Interviewer: The target is a bacterial growth inhibitor: MTKYKFGDIVLVIFPQTDGGLKKRPAMAVLDIGDDDIVLAPITTTPRKGKGDYKIKDWQMGGLLNESWLRLAKVTCIEKVDIEYSLGHISSFDKIKIVSIWKRLF

The starting binder is a nanobody, numbered sequentially along its chain: QVQLVESGGGSVQAGGSLRLSCAASGNVSSIIAMGWFRQGPGKEREGVASIIIRSGKTYYTDSVKGRFTISQDNAKNTIYLQMNSLKPEDTAMYFCAGIVAGRLYYYDGDDNDYWGRGTQVTVSS

Co-folded model of the target and the binder:
């Protein structure tokens, strides 16, 4: 299985609570090398909550529009459900994201 | 292009069973997930069950767990919905939907790329 790095942006099929599926971008948070991965979802809906971050360099990450990373909404997904690798966060965004992540604890 | 055609709808007494089919045609190799949705009279369309084609993983809305089973026959490019212990509340138009491979994704909206026309299921008491 591919080992993803912190900050890799992927396109993932997410199950919904209503029994549906959604294809959404997400950022890799933790991959220890097994068949699972911890991802933080990415949305185009503006968010100002705790752990939310407006990605500055979204084009570098392979995203199609302005996007918000939701660090407080991480979930564990099987790697087989990753459809496509979109890109990686910029160094600027990484510094901001790590700072926000540290403040959540 | 992908076309989805549902079949197997009909009328049944409460407690009965039906099996819905959804046959995919066209560029079927691009399909990565399929699912069933339903819309009852005067209600919003809701998800019912979904399947990831490659992994075979299935997902269900709470109200159908234990009663409905989604399955696939990849040789026929078809998914099924086995509906057991049917209740009048299951009365709805049932739609098949599919998600295809590629970088195209939907922000916060519906993500199914293709929809069938639906098949009616009516459960009488």
């Amino acid at each position: 299985m591919t080992k993803y790095k912190f900050g890799d942006i992927v396109l993932v099929i997410f199950p919904q609570t209503d029994g549906g599926l959604k294809k959404r971008p997400a950022m890799a948070v933790l991959d220890i090398g097994d068949d699972d991965i911890v991802l933080a979802p990415i949305t185009t809906t503006p968010r100002k909550g705790k752990g939310d971050y407006k990605i500055k360099d979204w084009q570098m990450g392979g995203l199609l529009n302005e996007s918000w990373l939701r660090l407080a909404k991480v979930t564990c997904i099987e790697k087989v459900d990753i459809e496509y690798s979109l890109g990686h966060i910029s160094s600027f965004d990484k510094i901001k994201i790590v700072s926000i992540w540290k403040r959540l604890f | 292009q992908v076309q989805l055609v549902e079949s197997g709808g009909g009328s049944v007494q409460a407690g009965g069973s039906l099996r819905l089919s959804c046959a995919a045609s066209g560029n079927v190799s691009s399909i990565i997930a399929m699912g069933w949705f339903r819309q009852g009279p005067g209600k919003e369309r809701e998800g019912v069950a979904s399947i990831i084609i490659r992994s075979g993983k299935t997902y269900y809305t709470d109200s159908v767990k234990g009663r409905f089973t989604i399955s696939q026959d990849n040789a026929k490019n078809t998914i099924y919905l086995q509906m057991n212990s049917l209740k009048p509340e299951d009365t709805a138009m049932y739609f098949c939907a599919g998600i295809v491979a590629g970088r195209l994704y939907y922000y916060d909206g519906d993500d199914n790329d293709y929809w069938g026309r639906g098949t009616q299921v009516t459960v009488s008491s």

Designer: The structures and binding effects here, however plausible, are computed rather than measured.

Interviewer: Take the binder's Gly102 to Ala, in CDR3. The glycine grazes the target's Leu11, Lys23 and Glu83. Is the predicted effect on affinity positive, negative or null?

Designer: Null, so the starting design remains the current lead. Alanine's contacts are just as faint, and its methyl seems to add little.

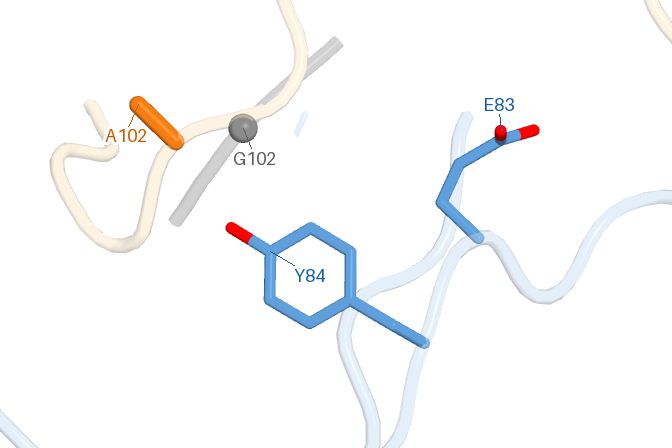
Gly102 to Ala near Glu83 and Tyr84, with the old side chain gray, the new one orange and target residues blue. Each close-up shows one of several predicted models, with close polar atoms joined by dashes; only those that persist from model to model count as bonds in the text.

Interviewer: Next come Ile52 to Phe in CDR2, with Ile99 to Gln, Asp108 to Asn and Asp111 to Tyr in CDR3. On the target, Ile52 touches Ile13, Ile99 touches Leu21 and Lys23, Asp108 hydrogen-bonds to Thr45, and Asp111 salt-bridges Lys22. Do these strengthen binding?

Designer: No, predicted binding gets weaker, and no reliable pose emerges. Altered hydrophobic packing or the lost charge pair could be responsible.

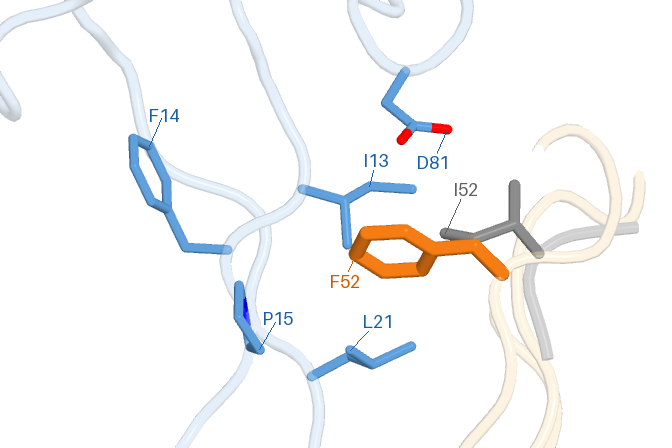
Ile52 to Phe near the target's Ile13, Pro15 and Leu21.

Interviewer: Ile32, in CDR1, rests against the target's Ile13 and Glu83, and Tyr107 against its Thr44. Do Ile32 to Pro and Tyr107 to Ile reduce binding?

Designer: Yes, the prediction says so, and the binder's placement becomes uncertain. Proline may distort CDR1, though neither change is isolated.

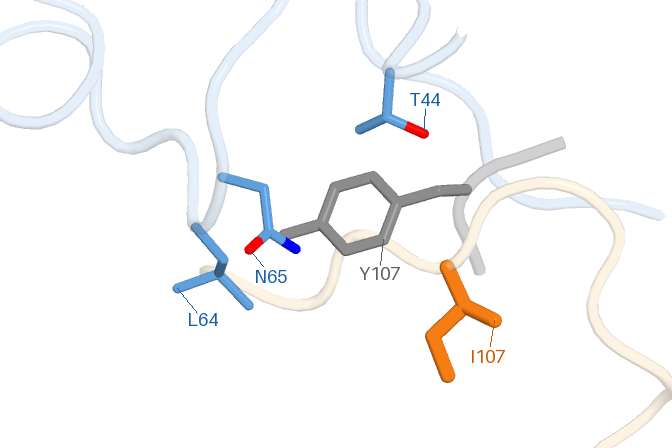
Tyr107 to Ile near the target's Thr44, Leu64 and Asn65.

Interviewer: Does Asp108 to Ser, at the residue bonded to the target's Thr45, push affinity up or down?

Designer: Up, as modelled, making this the current lead. Serine only brushes the target's Arg24, and the binder's Asp113 loses its salt bridge to the target's Lys23. However, Gly102 gains a backbone hydrogen bond to that lysine, so perhaps the loop settles better.

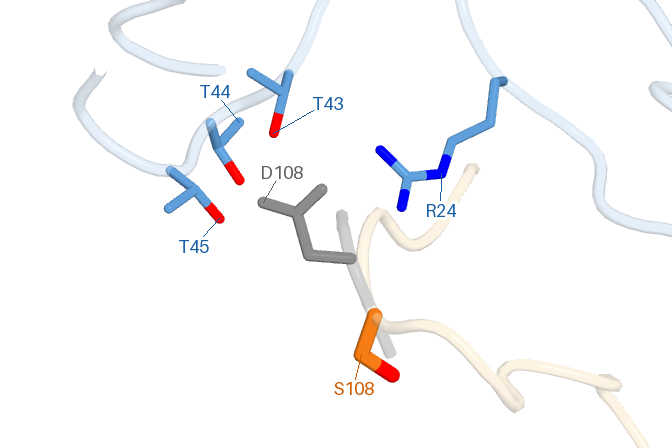
Asp108 to Ser near the target's Arg24 and Thr45.

Interviewer: Leu104 bonds through its backbone to the target's Lys23. Sort Leu104 to Arg: stronger binder, weaker binder or no change?

Designer: Stronger binder, by prediction, and it is carried forward. Arginine keeps the same backbone bond, so the contacts don't explain the gain.

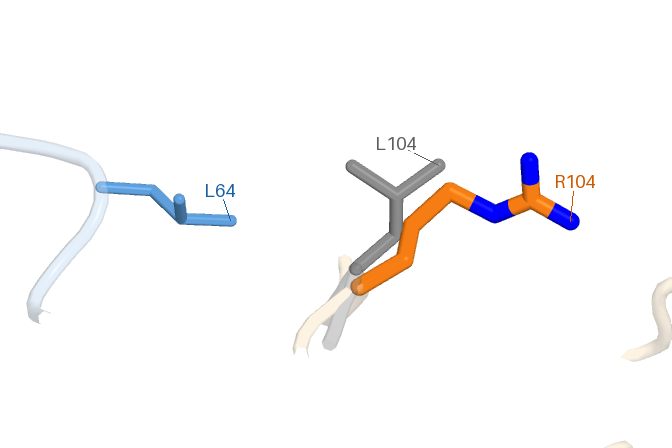
Leu104 to Arg near the target's Leu64.

Interviewer: Consider Gly102 to Leu, Arg103 to Ser, Tyr105 to Val and Asp111 to Gly. On the target, Gly102 and Asp111 bond to Lys23, and Arg103 contacts Gly62 and Tyr84. Tyr105 lies against Leu11, Lys23, Pro25 and Leu64, bonding to Leu64's backbone. Is this a stronger or weaker candidate?

Designer: Weaker, the prediction suggests. Valine makes no lasting contact and the other replacements only skim the target. New packing by the binder's Ala101 and Tyr106 apparently cannot compensate.

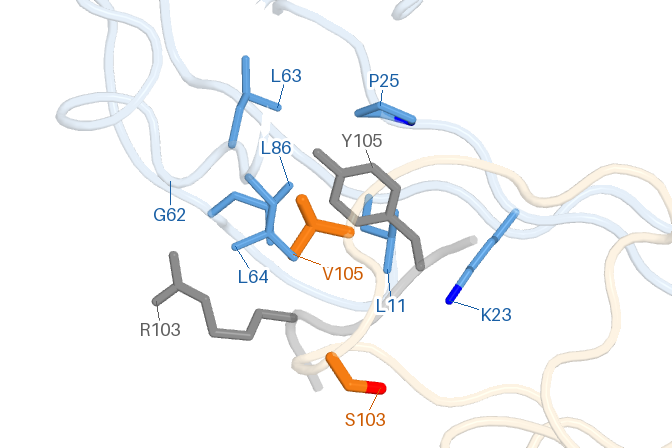
Tyr105 to Val and Arg103 to Ser near the target's Pro25, Gly62 and Leu64.

Interviewer: Now Ala101 to Gln, Gly102 to Ala, Tyr105 to Ser and Asp110 to Gly. Ala101 grazes the target's Lys23 and Glu83, Gly102 and Tyr105 sit as before, and Asp110 has no stable partner. Positive, negative or null?

Designer: Strongly negative in the prediction. Glutamine reaches the target's Tyr84, but positions 102 and 104 lose their bonds to its Lys23. Serine is probably too small to replace the tyrosine ring.

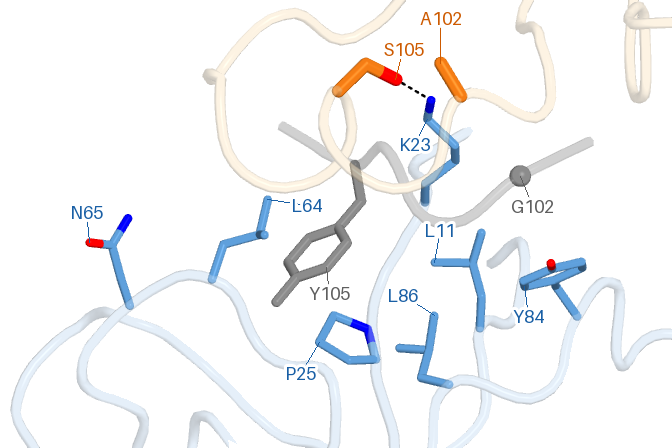
Tyr105 to Ser and Gly102 to Ala near the target's Leu11, Lys23 and Leu64.

Interviewer: Do Ile52 to Ala, Ile99 to Leu, Asp110 to Phe and Asp111 to Tyr strengthen binding? Both isoleucines touch the target's Leu21, Asp110 is unengaged, and Asp111 contacts the target's Lys22 and Lys23.

Designer: No, computed binding is much weaker, without a trustworthy pose. Trimming a hydrophobic contact and swapping acids for bulky rings are both plausible causes.

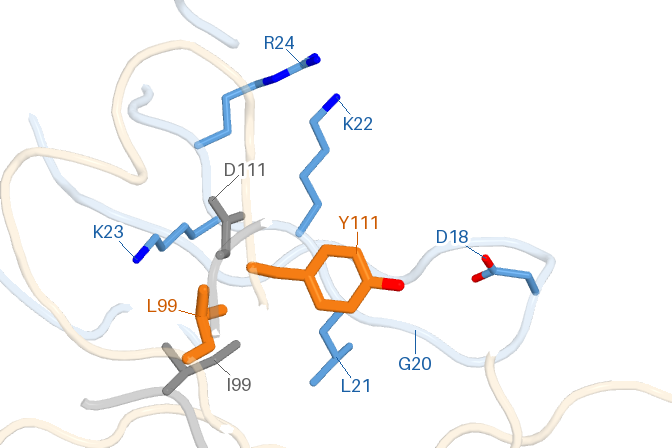
Asp111 to Tyr and Ile99 to Leu near the target's Leu21, Lys22 and Lys23.

Interviewer: Does Tyr107 to Asp, replacing the ring against the target's Thr44, reduce binding?

Designer: No, predicted binding holds, and the current lead stays. Aspartate hydrogen-bonds to that threonine's side chain and backbone, seemingly an even trade for the ring.

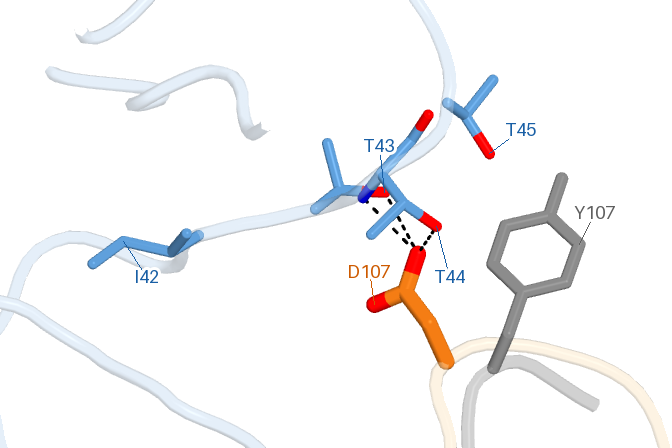
Tyr107 to Asp beside the target's Thr44.

Interviewer: Arg54, in CDR2, bonds to the target's backbone at Val80 and Ile82, while Asp111 sits against its Lys22 and Lys23. Do Arg54 to Ile and Asp111 to Lys push affinity up or down?

Designer: Far down, as computed. Neither replacement keeps a stable contact. Isoleucine's side chain cannot hydrogen-bond, and a lysine may be repelled by the target's lysines.

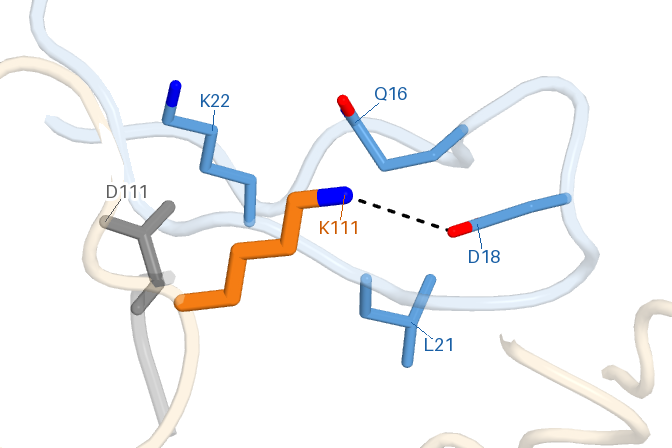
Asp111 to Lys near the target's Leu21 and Lys22, with the old binder laid onto the new pose.

Interviewer: Tyr106 has no lasting hold on the target. Where does Tyr106 to Lys belong: stronger, weaker or no change?

Designer: No change is predicted, so it is set aside. A backbone bond to the target's Arg24 appears, but seems to bring little.

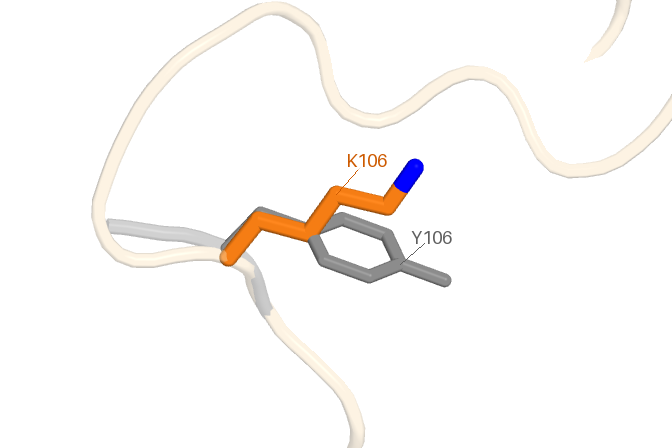
Tyr106 to Lys, with no target residue close enough to draw.

Interviewer: Return to Gly102 to Ala, now that the glycine bonds to the target's Lys23. A stronger or weaker candidate?

Designer: Weaker, going by the prediction. That bond disappears, as does Arg54's bond to the target's Val80. A methyl tolerated earlier may interfere once the loop sits differently.

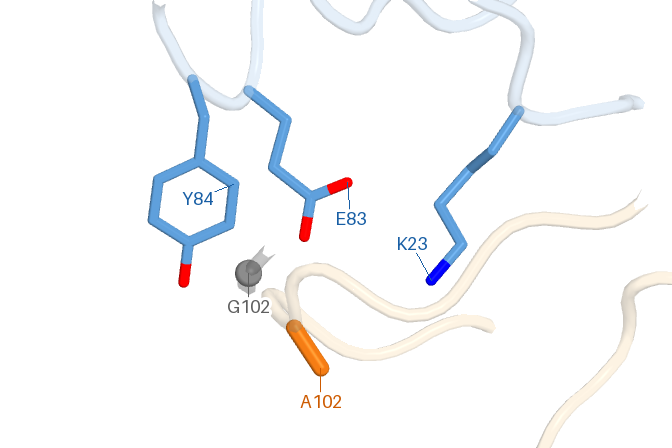
Gly102 to Ala near the target's Lys23, Glu83 and Tyr84.

Interviewer: Take Ile99 to Asp, Gly102 to Ala, Tyr105 to Ser and Tyr107 to Gly. The first three positions all contact the target's Lys23, Ile99 also meets its Leu21, and Tyr107 its Thr44. Positive, negative or null?

Designer: The predicted effect is heavily negative, with no dependable pose. Removing both rings and placing a charge beside a leucine probably sacrifices too much packing.

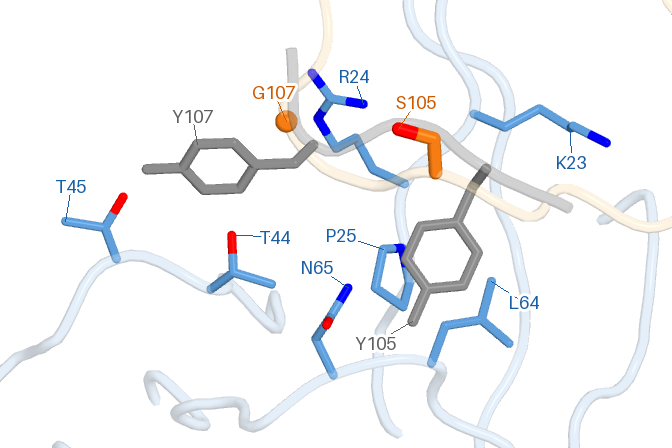
Tyr105 to Ser and Tyr107 to Gly near the target's Pro25, Thr44 and Leu64, laid onto the earlier design's pose.

Interviewer: Do Val100 to Ala, Arg103 to Pro, Tyr106 to Lys and Tyr107 to Asp strengthen binding? On the target, Val100's backbone bonds to Lys23, Arg103 contacts Gly62 and Tyr84, and Tyr107 touches Thr44. Tyr106 is unengaged.

Designer: Yes, predicted binding strengthens, and all four enter the current lead. Ala100 keeps the backbone bond and Pro103 still meets the target's Tyr84. Lys106's backbone bonds to the target's Lys22 and Arg24, and Asp107 to its Asn65. Proline may stiffen the loop, but no single change earns the credit, and the last two were neutral alone.

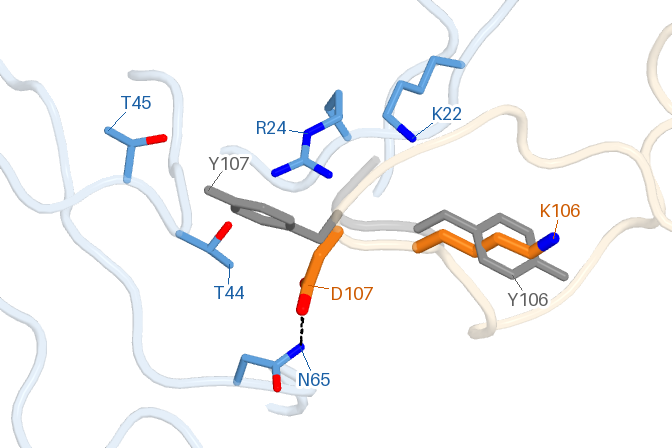
Tyr107 to Asp and Tyr106 to Lys near the target's Lys22, Arg24, Thr44 and Asn65.

Interviewer: Next are Ser55 to Asp and Lys57 to Ser in CDR2, plus Gly102 to Pro and Tyr105 to His. On the target, Ser55 grazes Val80 and Asp81, Lys57 salt-bridges Glu78 and Asp81, Gly102 bonds to Lys23, and Tyr105 covers the patch around Leu64. Do they reduce binding?

Designer: Yes, sharply in the prediction, and no convincing pose remains. CDR2 turns more negative beside an acidic surface, while proline lacks a backbone hydrogen-bond donor. Either could hurt, as could the smaller ring.

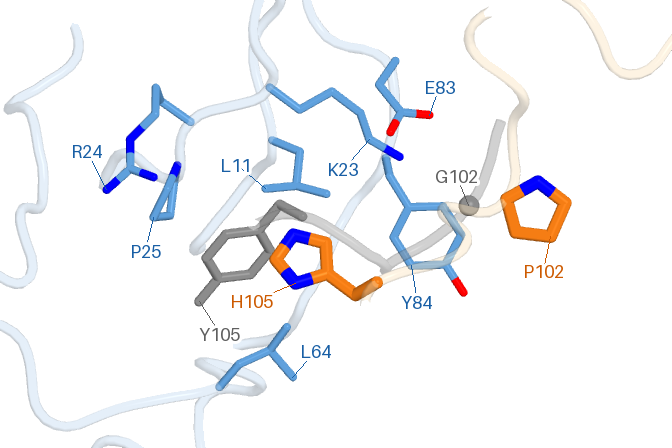
Tyr105 to His and Gly102 to Pro near the target's Lys23, Leu64 and Glu83, laid onto the earlier design's pose.

Interviewer: Ser108 now just brushes the target's Lys22. Does reverting it, Ser108 to Asp, push affinity up or down?

Designer: Neither direction, the prediction suggests, so serine stays. Aspartate's contact is equally faint. Serine's earlier advantage apparently depended on the surrounding loop.

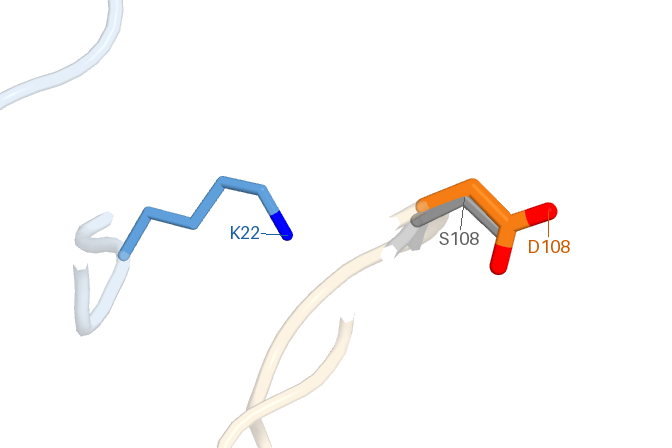
Ser108 to Asp near the target's Lys22.

Interviewer: Arg54 bonds to the backbone of the target's Val80. Is Arg54 to Tyr stronger, weaker or no change?

Designer: No change, as modelled, and arginine stays. Tyrosine finds no stable partner, so that bond looks dispensable. This hints that Asp111 to Lys drove the earlier paired loss.

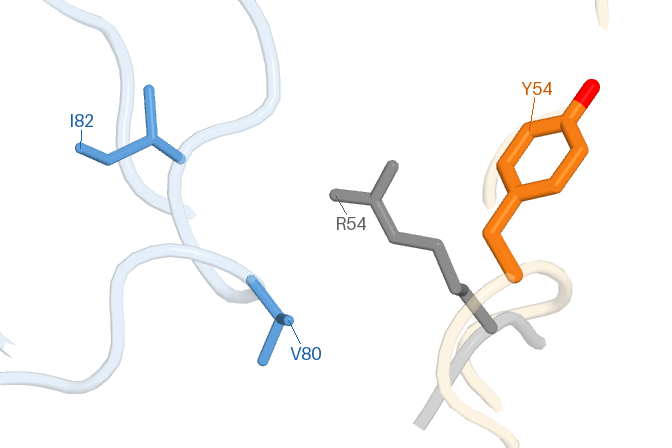
Arg54 to Tyr near the target's Val80 and Ile82.

Interviewer: Tyr59, in CDR2, lies against the target's Pro15 and Leu21, and Gly102 bonds to its Lys23. Would Tyr59 to Phe with Gly102 to Ala be a stronger or weaker candidate?

Designer: Much weaker, by prediction. Both positions keep those contacts, and Asp107 merely shifts its bond from the target's Asn65 to Thr44. The contacts don't account for such a drop.

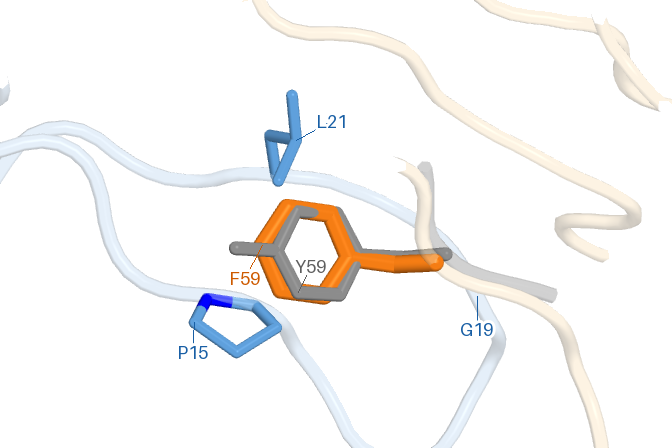
Tyr59 to Phe near the target's Pro15, Gly19 and Leu21.

Interviewer: Ile99 touches the target's Leu21 and Lys23, and Ala101 grazes its Glu83. Is the effect of Ile99 to Met with Ala101 to Ser positive, negative or null?

Designer: Positive, as predicted, and both are kept. Methionine extends the packing to the target's Lys22, serine hydrogen-bonds to its Glu83, and Asp107 gains a bond to its Thr44. A flexible hydrophobic chain and a small hydroxyl plausibly suit these spots, though their shares are unknown.

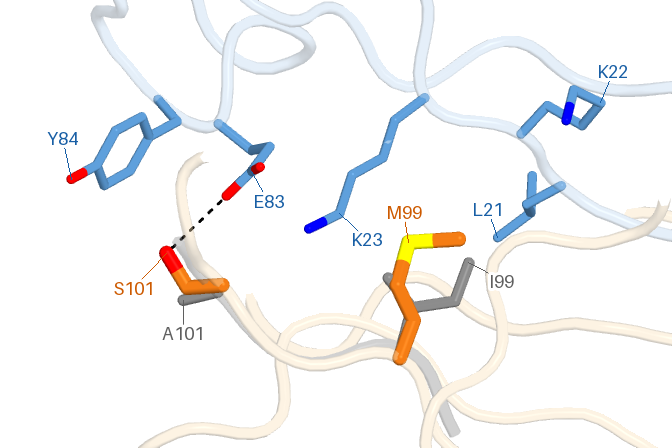
Ile99 to Met and Ala101 to Ser near the target's Leu21, Lys22, Lys23 and Glu83.

Interviewer: Which design comes out best overall?

Designer: That last candidate, predicted to bind far better than the start, with moderate confidence in its interface. Its sequence is: QVQLVESGGGSVQAGGSLRLSCAASGNVSSIIAMGWFRQGPGKEREGVASIIIRSGKTYYTDSVKGRFTISQDNAKNTIYLQMNSLKPEDTAMYFCAGMASGPRYKDSGDDNDYWGRGTQVTVSS

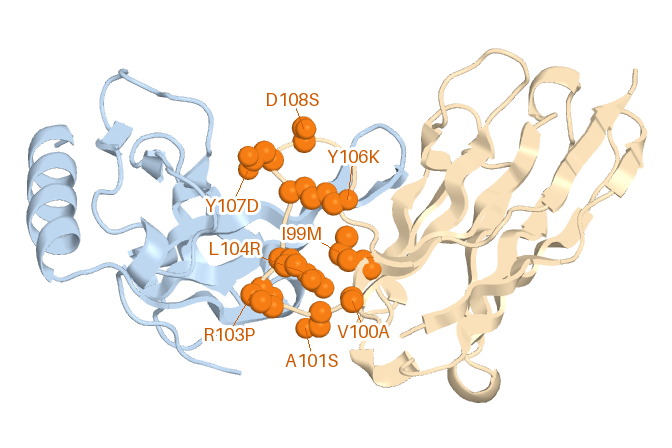
The final complex, target pale blue and binder pale orange, with side chains that differ from the start as orange spheres.

Interviewer: What does this target want from a binder?

Designer: The predictions favor a CDR3 whose backbone hydrogen-bonds to the target's Lys22 and Lys23, with glycine at 102. They favor tyrosine at 105 over the target's Leu11, Pro25 and Leu64, aspartate at 111 beside its Lys22, and lysine at 57 facing its Glu78 and Asp81. Hydrophobic side chains at 32, 52, 59 and 99 cover the target's Ile13, Pro15 and Leu21, while small polar ones at 101 and 107 reach its Glu83 and Thr44. Arginine is preferred to leucine at 104, and positions 54 and 106 look tolerant.

They disfavor enlarging Gly102 once its backbone is engaged, shrinking Tyr105, and removing the acid at 111. The last two warnings rest only on grouped changes, so they are less certain.